The binder covers an exposed β-strand edge, the sheet face beside it and a neighbouring helical patch on its target, an HPr-rel-A system PqqD family peptide chaperone from Halieaceae.

Target sequence: MTWRVHSAGKFYDPGEATVIYFDTRSGDTHLLSGFAAHILMLLEAQSMTTEHLVERVAADTDNGDAGKINDAVTAILDELLALDILKRD

Starting minibinder, 87 residues: MIEIEEEESSNAVKLTARIKRKGKRDIVLRVLFPKADLKHAEKFVESIRGFPEIYKELDPDIDEEDLEGIDKALEAILKRIKKLKKQ

Predicted complex (target, then binder):
């Protein structure tokens, strides 16, 4: 099963620790950590499986705990799904 | 009126601030981060407080009272984050 971006949103990155994602469908403003924003940006560029996404995130994280990365990625995906930002095919 | 909701998952924190406005739609701000990032969460909120003008671009009906409400909502989120860090 693959994850894909469902929402129509606009990124604003002030160059700090937070990325702003404005969901034009709901009108909600999401203040995303750099980690959460990275996941969303990867999926906006290319839909992928959870396994593929975890591999991509792990590749960008030096010597991170693979189990903790998988747990964090999964949690962020579930929250973005609940917010109707992502869909799972 | 500002209502703050906290939703807990096993590995993520989601904090939602809803700003009620008379005769206008609610302004909804959501902060989302993995629990592992809790130690940096204050920086998440403080970074957006430096860019209040973006909200006028996102909602052209925002006035100065609304901007003040947004700042108070971010302060309330910040206080909630500080509380979570002490648990």
């Amino acid at each position: 099963m693959t994850w894909r971006v469902h929402s129509a949103g606009k990124f604003y990155d002030p160059g700090e620790a937070t990325v702003i994602y404005f969901d034009t469908r709901s009108g909600d403003t999401h203040l995303l950590s750099g980690f959460a924003a990275h996941i969303l940006m990867l999926l906006e560029a290319q839909s992928m499986t959870t396994e593929h996404l975890v591999e991509r995130v792990a590749a960008d994280t030096d010597n991170g705990d693979a189990g903790k990365i998988n747990d964090a990625v999964t949690a962020i995906l579930d929250e973005l799904l609940a917010l109707d930002i992502l869909k799972r095919d | 009126m500002i209502e703050i909701e906290e939703e807990e998952s096993s590995n993520a924190v989601k904090l939602t601030a809803r700003i009620k406005r008379k005769g206008k739609r609610d302004i909804v701000l959501r902060v989302l981060f993995p629990k592992a990032d809790l130690k940096h969460a204050e920086k998440f909120v403080e970074s957006i407080r430096g860019f209040p003008e973006i909200y006028k671009e996102l909602d052209p009906d925002i006035d100065e009272e609304d901007l003040e409400g947004i700042d108070k909502a971010l302060e309330a989120i910040l206080k909630r984050i500080k509380k979570l860090k002490k648990q």

The binder's third strand pairs with the target's edge through backbone hydrogen bonds to target T29, L31 and S33, while its helices lie across the sheet face. All structures and outcomes here are computed rather than measured, with each mutation's effect inferred from a predicted interface. Each mutant is made from the running best and compared with it.

## Mutant 1: F33L

Binder F33, in the third strand, only grazes target S33 and I76. Upon F33L, the complex is predicted to form less readily. The mutant has no reliable placement on the target. Since F33 makes so little contact, leucine's branched shape may instead fit poorly within the binder.

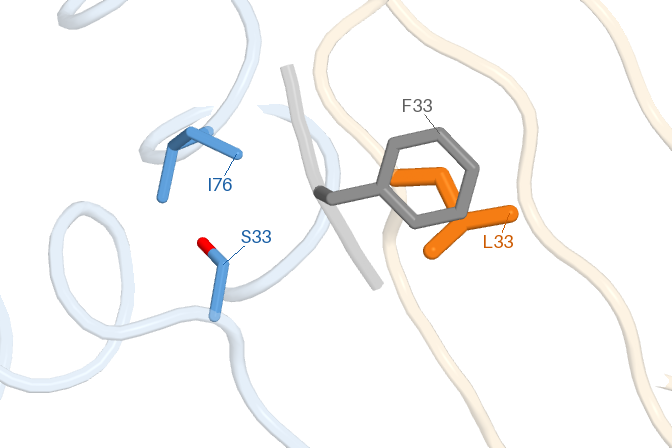
F33L laid onto the earlier design's pose near target S33 and I76, with the old side chain gray, the new one orange and target residues blue. Dashes in these pictures mark polar contacts in a single prediction; the text counts only contacts that most of the models share.

## Mutant 2: F51M

Binder F51, in a loop between helices, rests against target P14. F51M weakens predicted binding. The modelled arrangement becomes uncertain. Aromatic rings stack well on proline, and methionine probably cannot replace that flat surface.

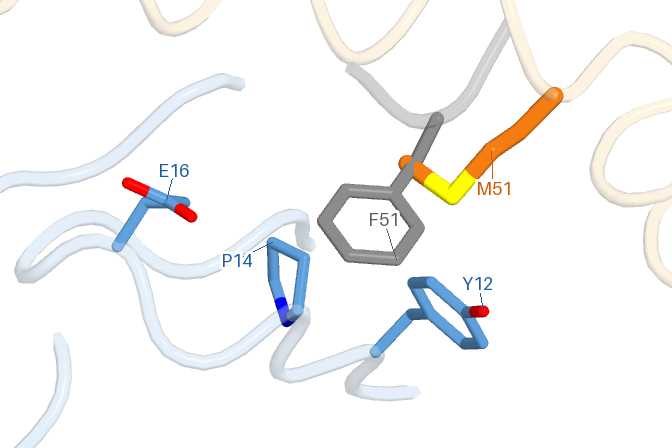
F51M with target Y12, P14 and E16.

## Mutant 3: F33M

Methionine replaces binder F33, the ring that skims target S33 and I76. The F33M variant is expected to bind more tightly than the running best, and takes its place. M33 touches those residues just as lightly, but binder K14 now lies against target E79, and binder D37 hydrogen-bonds to target S33. A flexible, unbranched chain may let the strand settle in a way that neither phenylalanine nor leucine allows.

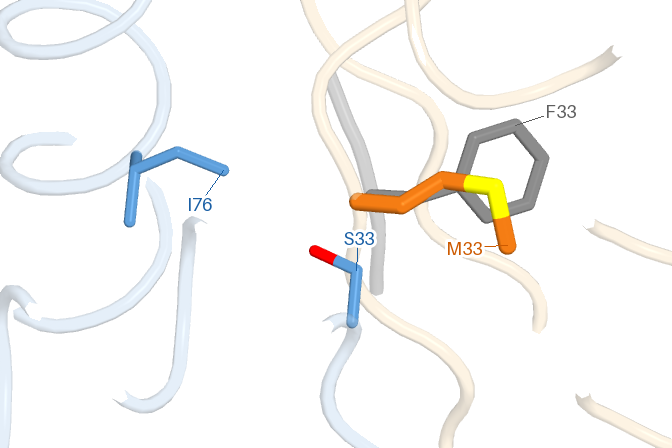
F33M with target S33 and I76.

## Mutant 4: N11Y

Binder N11 sits in a loop against target D71. Upon N11Y, the modelled complex forms less readily. The tyrosine meets target A72 instead, and although a contact with target F22 appears, those with target A75 and A17 and the binder's D37 hydrogen bond are lost. The larger ring may nudge the whole binder aside.

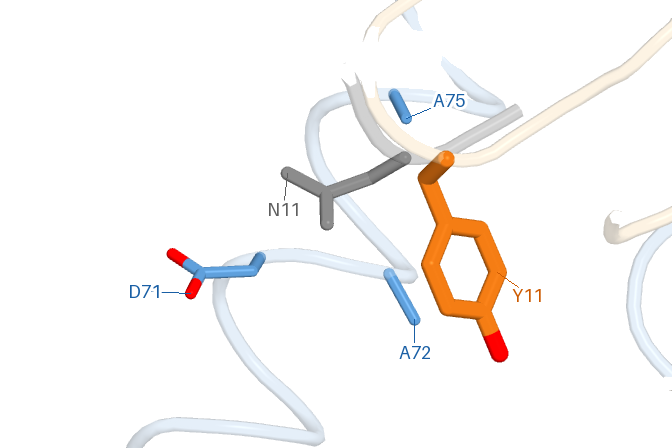
N11Y with target D71, A72 and A75.

## Mutant 5: K14R

Binder K14, in the second strand, forms a salt bridge with target E79 and lies against both E79 and L83. K14R lowers the computed affinity. Arginine keeps the bridge and the L83 contact but loses the close fit against E79, and binder N11 leaves target D71. With charge unchanged, the broader tip of arginine is the likely difficulty.

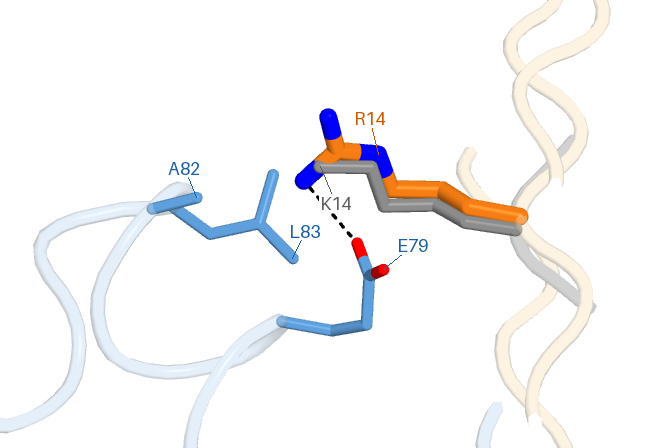
K14R with target E79, A82 and L83.

## Mutant 6: L32I

Binder L32 pairs its backbone with target L31 and S33 and nests its side chain among target L32, I76, E79 and L80. The L32I variant is expected to bind less tightly than the running best. The backbone bonds survive, but the side chain retains only target L32. Isoleucine branches nearer the backbone and apparently cannot reach the target helix as leucine does.

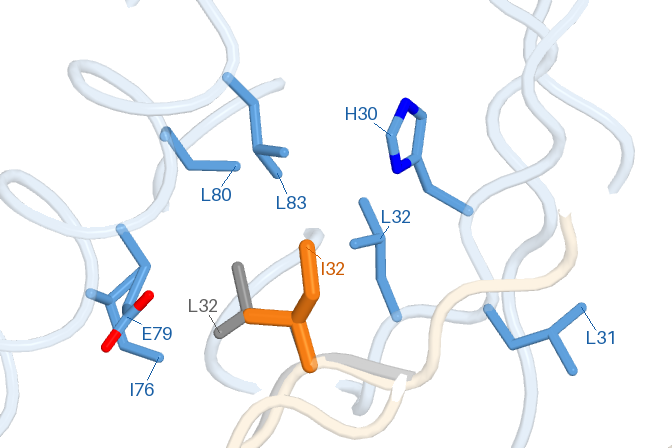
L32I with target L32, I76, E79, L80 and their neighbours.

## Mutant 7: L29M

Binder L29, also in the pairing strand, leans on target T29. Upon L29M, the complex is predicted to form less readily. Methionine merely brushes target T29 and L31, and binder D37 loses its bond to target S33. The more compact leucine probably fills this spot better.

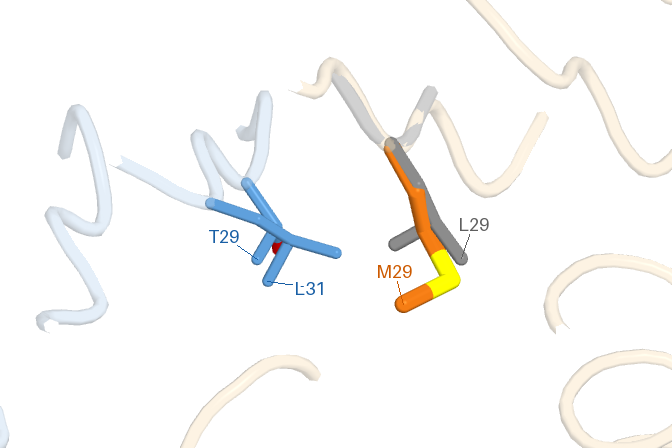
L29M with target T29 and L31.

## Mutant 8: L32F

An aromatic ring replaces binder L32 in the pocket lined by target L32, I76, E79 and L80. L32F greatly weakens predicted binding. No dependable complex emerges, so the new contacts are unknown. Taken with L32I, this suggests that the pocket selects for size and shape as well as hydrophobicity.

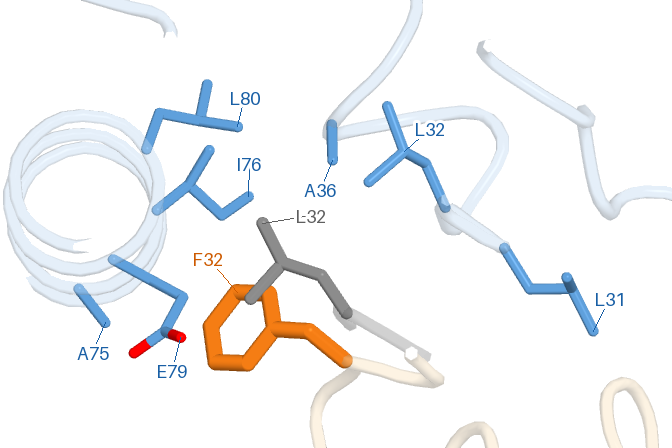
L32F with target L32, A36, I76, E79, L80 and their neighbours.

## Mutant 9: D37Y

Binder D37, in the first helix, hydrogen-bonds to target S33. The D37Y variant is expected to bind less tightly than the running best. Tyrosine lies against target S33 and F35, but the hydrogen bond is gone and binder A12 parts from target A75. The added surface seems not to repay those losses.

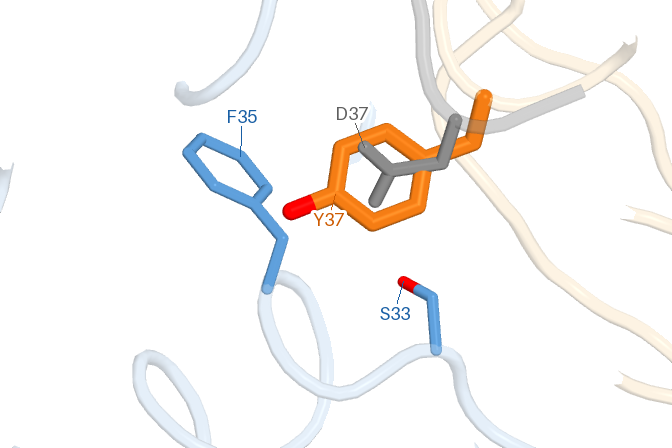
D37Y with target S33 and F35.

## Mutant 10: V31Q

Binder V31, midway along the pairing strand, presses against target L31. Upon V31Q, the modelled complex forms far less readily. The binder cannot be placed with confidence. A likely cause is that glutamine brings a polar amide into a nonpolar contact while giving up valine's strong preference for strands.

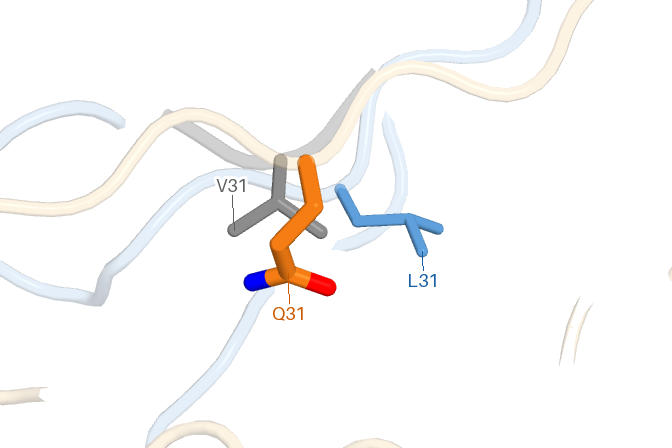
V31Q with target L31.

## Mutant 11: I48A

Binder I48 projects from the first helix onto target T18, I20 and L31. I48A improves predicted binding and joins F33M in the running best. Alanine keeps only the L31 contact. Binder I54 also leaves target I20 and the D37 hydrogen bond lapses, but binder Y55 now meets target I20 and T29, and binder L58 reaches I20. Removing bulk plausibly lets the second helix seat better on the sheet.

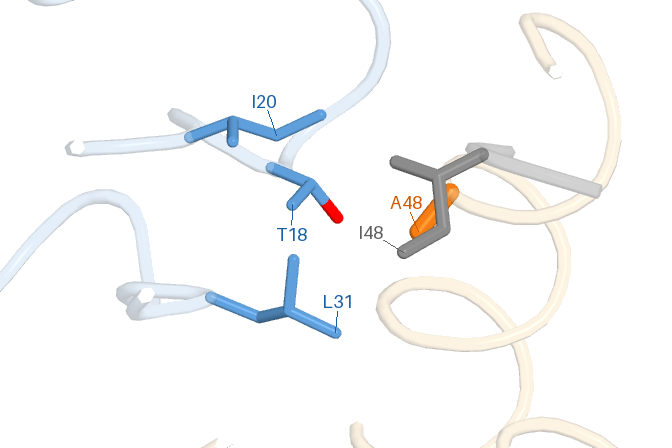
I48A with target T18, I20 and L31.

## Mutant 12: R30H

Binder R30 forms a salt bridge with target D28, touches target H30 and L83, and pairs its backbone with target T29 and L31. The R30H variant is expected to bind more tightly than the running best, and is carried forward. Histidine trades the salt bridge for a hydrogen bond and close contact with D28 while keeping the rest, and binder L32 gains target A36. A compact polar ring may allow a snugger fit that outweighs the lost charge pair.

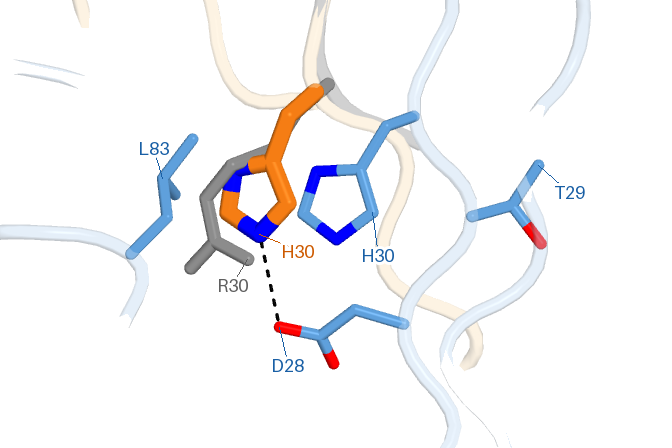
R30H with target D28, T29, H30 and L83.

## Mutant 13: S47G

In the running best, S47 of the binder's first helix makes only glancing contact with target E16, A17 and T18. Upon S47G, the complex is predicted to form less readily. Glycine grazes T18 alone, while binder L32 loses target A36, binder F44 loses target A17, and binder L58 loses its hydrogen bond to target K10. Glycine tends to loosen helices, which could explain such scattered losses.

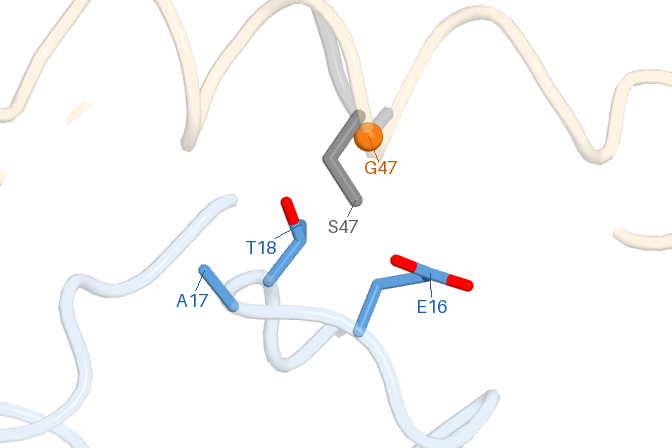
S47G with target E16, A17 and T18.

## Mutant 14: A12V

Binder A12, in the second strand, faces target A75 at close range. A12V sharply lowers the computed affinity. Valine touches target I76 and E79 as well as A75, yet binder L32 loses target A36 and binder P60 loses target F22. The extra bulk probably acts as a wedge against the target helix.

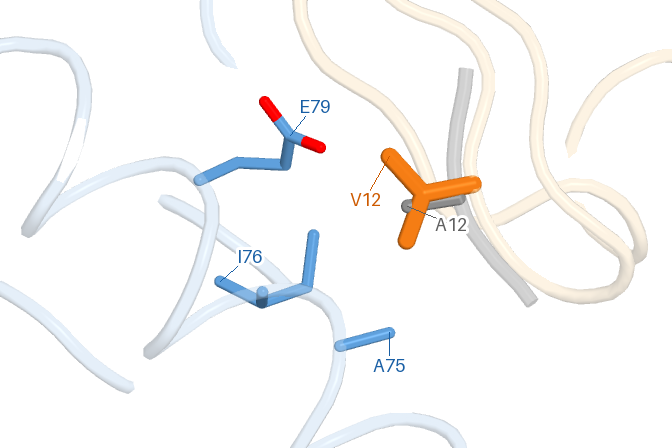
A12V with target A75, I76 and E79.

## Mutant 15: P34F

Binder P34, toward the end of the pairing strand, rests on target F35. The P34F variant is expected to bind far less tightly than the running best. The ring keeps F35 and adds target A72 and I76, but binder A12, L32 and F51 lose target A75, A36 and E16, respectively. Crowding is again plausible, and the loss of proline's backbone constraint may contribute.

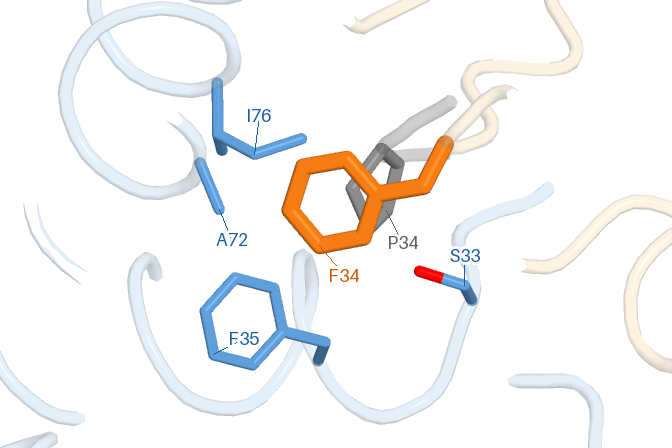
P34F with target S33, F35, A72 and I76.

## Mutant 16: E57Q

Binder E57, in the second helix, lies just within reach of target K10. Upon E57Q, the modelled complex forms about as readily, and the running best stays unchanged. Glutamine's contact with K10 is equally faint, suggesting that this peripheral charge contributes little.

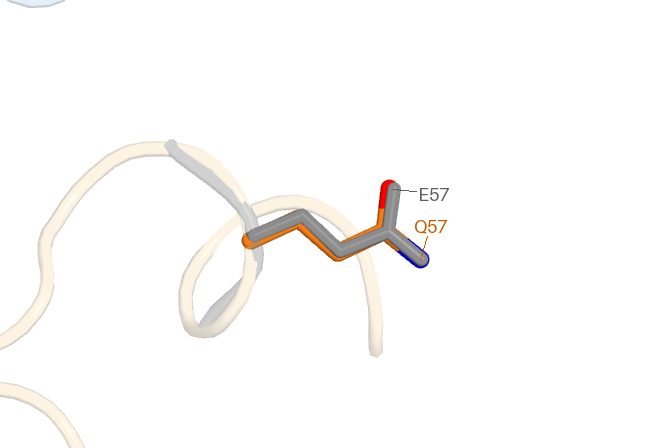
E57Q, with no target residue close enough to be drawn.

## The resulting design and its target

The overall best design carries F33M, I48A and R30H. It is predicted to bind far better than the starting design, with a confidently modelled interface.

Final sequence: MIEIEEEESSNAVKLTARIKRKGKRDIVLHVLMPKADLKHAEKFVESARGFPEIYKELDPDIDEEDLEGIDKALEAILKRIKKLKKQ

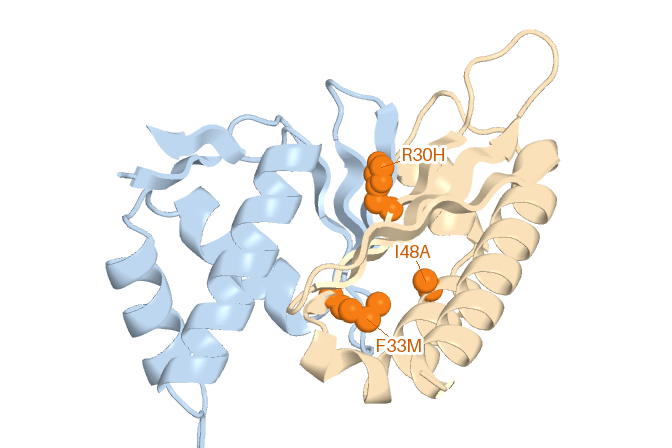
The whole final complex, with the target pale blue, the binder pale orange and the side chains changed by F33M, I48A and R30H as orange spheres.

The predictions favor a binder strand paired with target T29, L31 and S33 and carrying closely fitted side chains. These are leucine at binder position 29 against target T29, histidine at 30 beside target D28, nonpolar valine at 31 on target L31, and leucine at 32 in the pocket by target I76 and L80. Flexible methionine is preferred at 33, though it scarcely meets the target.

Against the target's helices, the favored binder residues are compact N11, A12 and P34, with K14 pairing with target E79. Over the sheet, they are aromatic F51 on target P14 and a small residue at 48, which appears to let binder Y55 and L58 close onto target I20.

The predictions disfavor added bulk at binder positions 11, 12, 34 and 37, arginine at 14, a polar residue at 31, a reshaped side chain at 32, and glycine at 47. On this surface, a larger side chain that gains local contacts can cost more across the rest of the interface.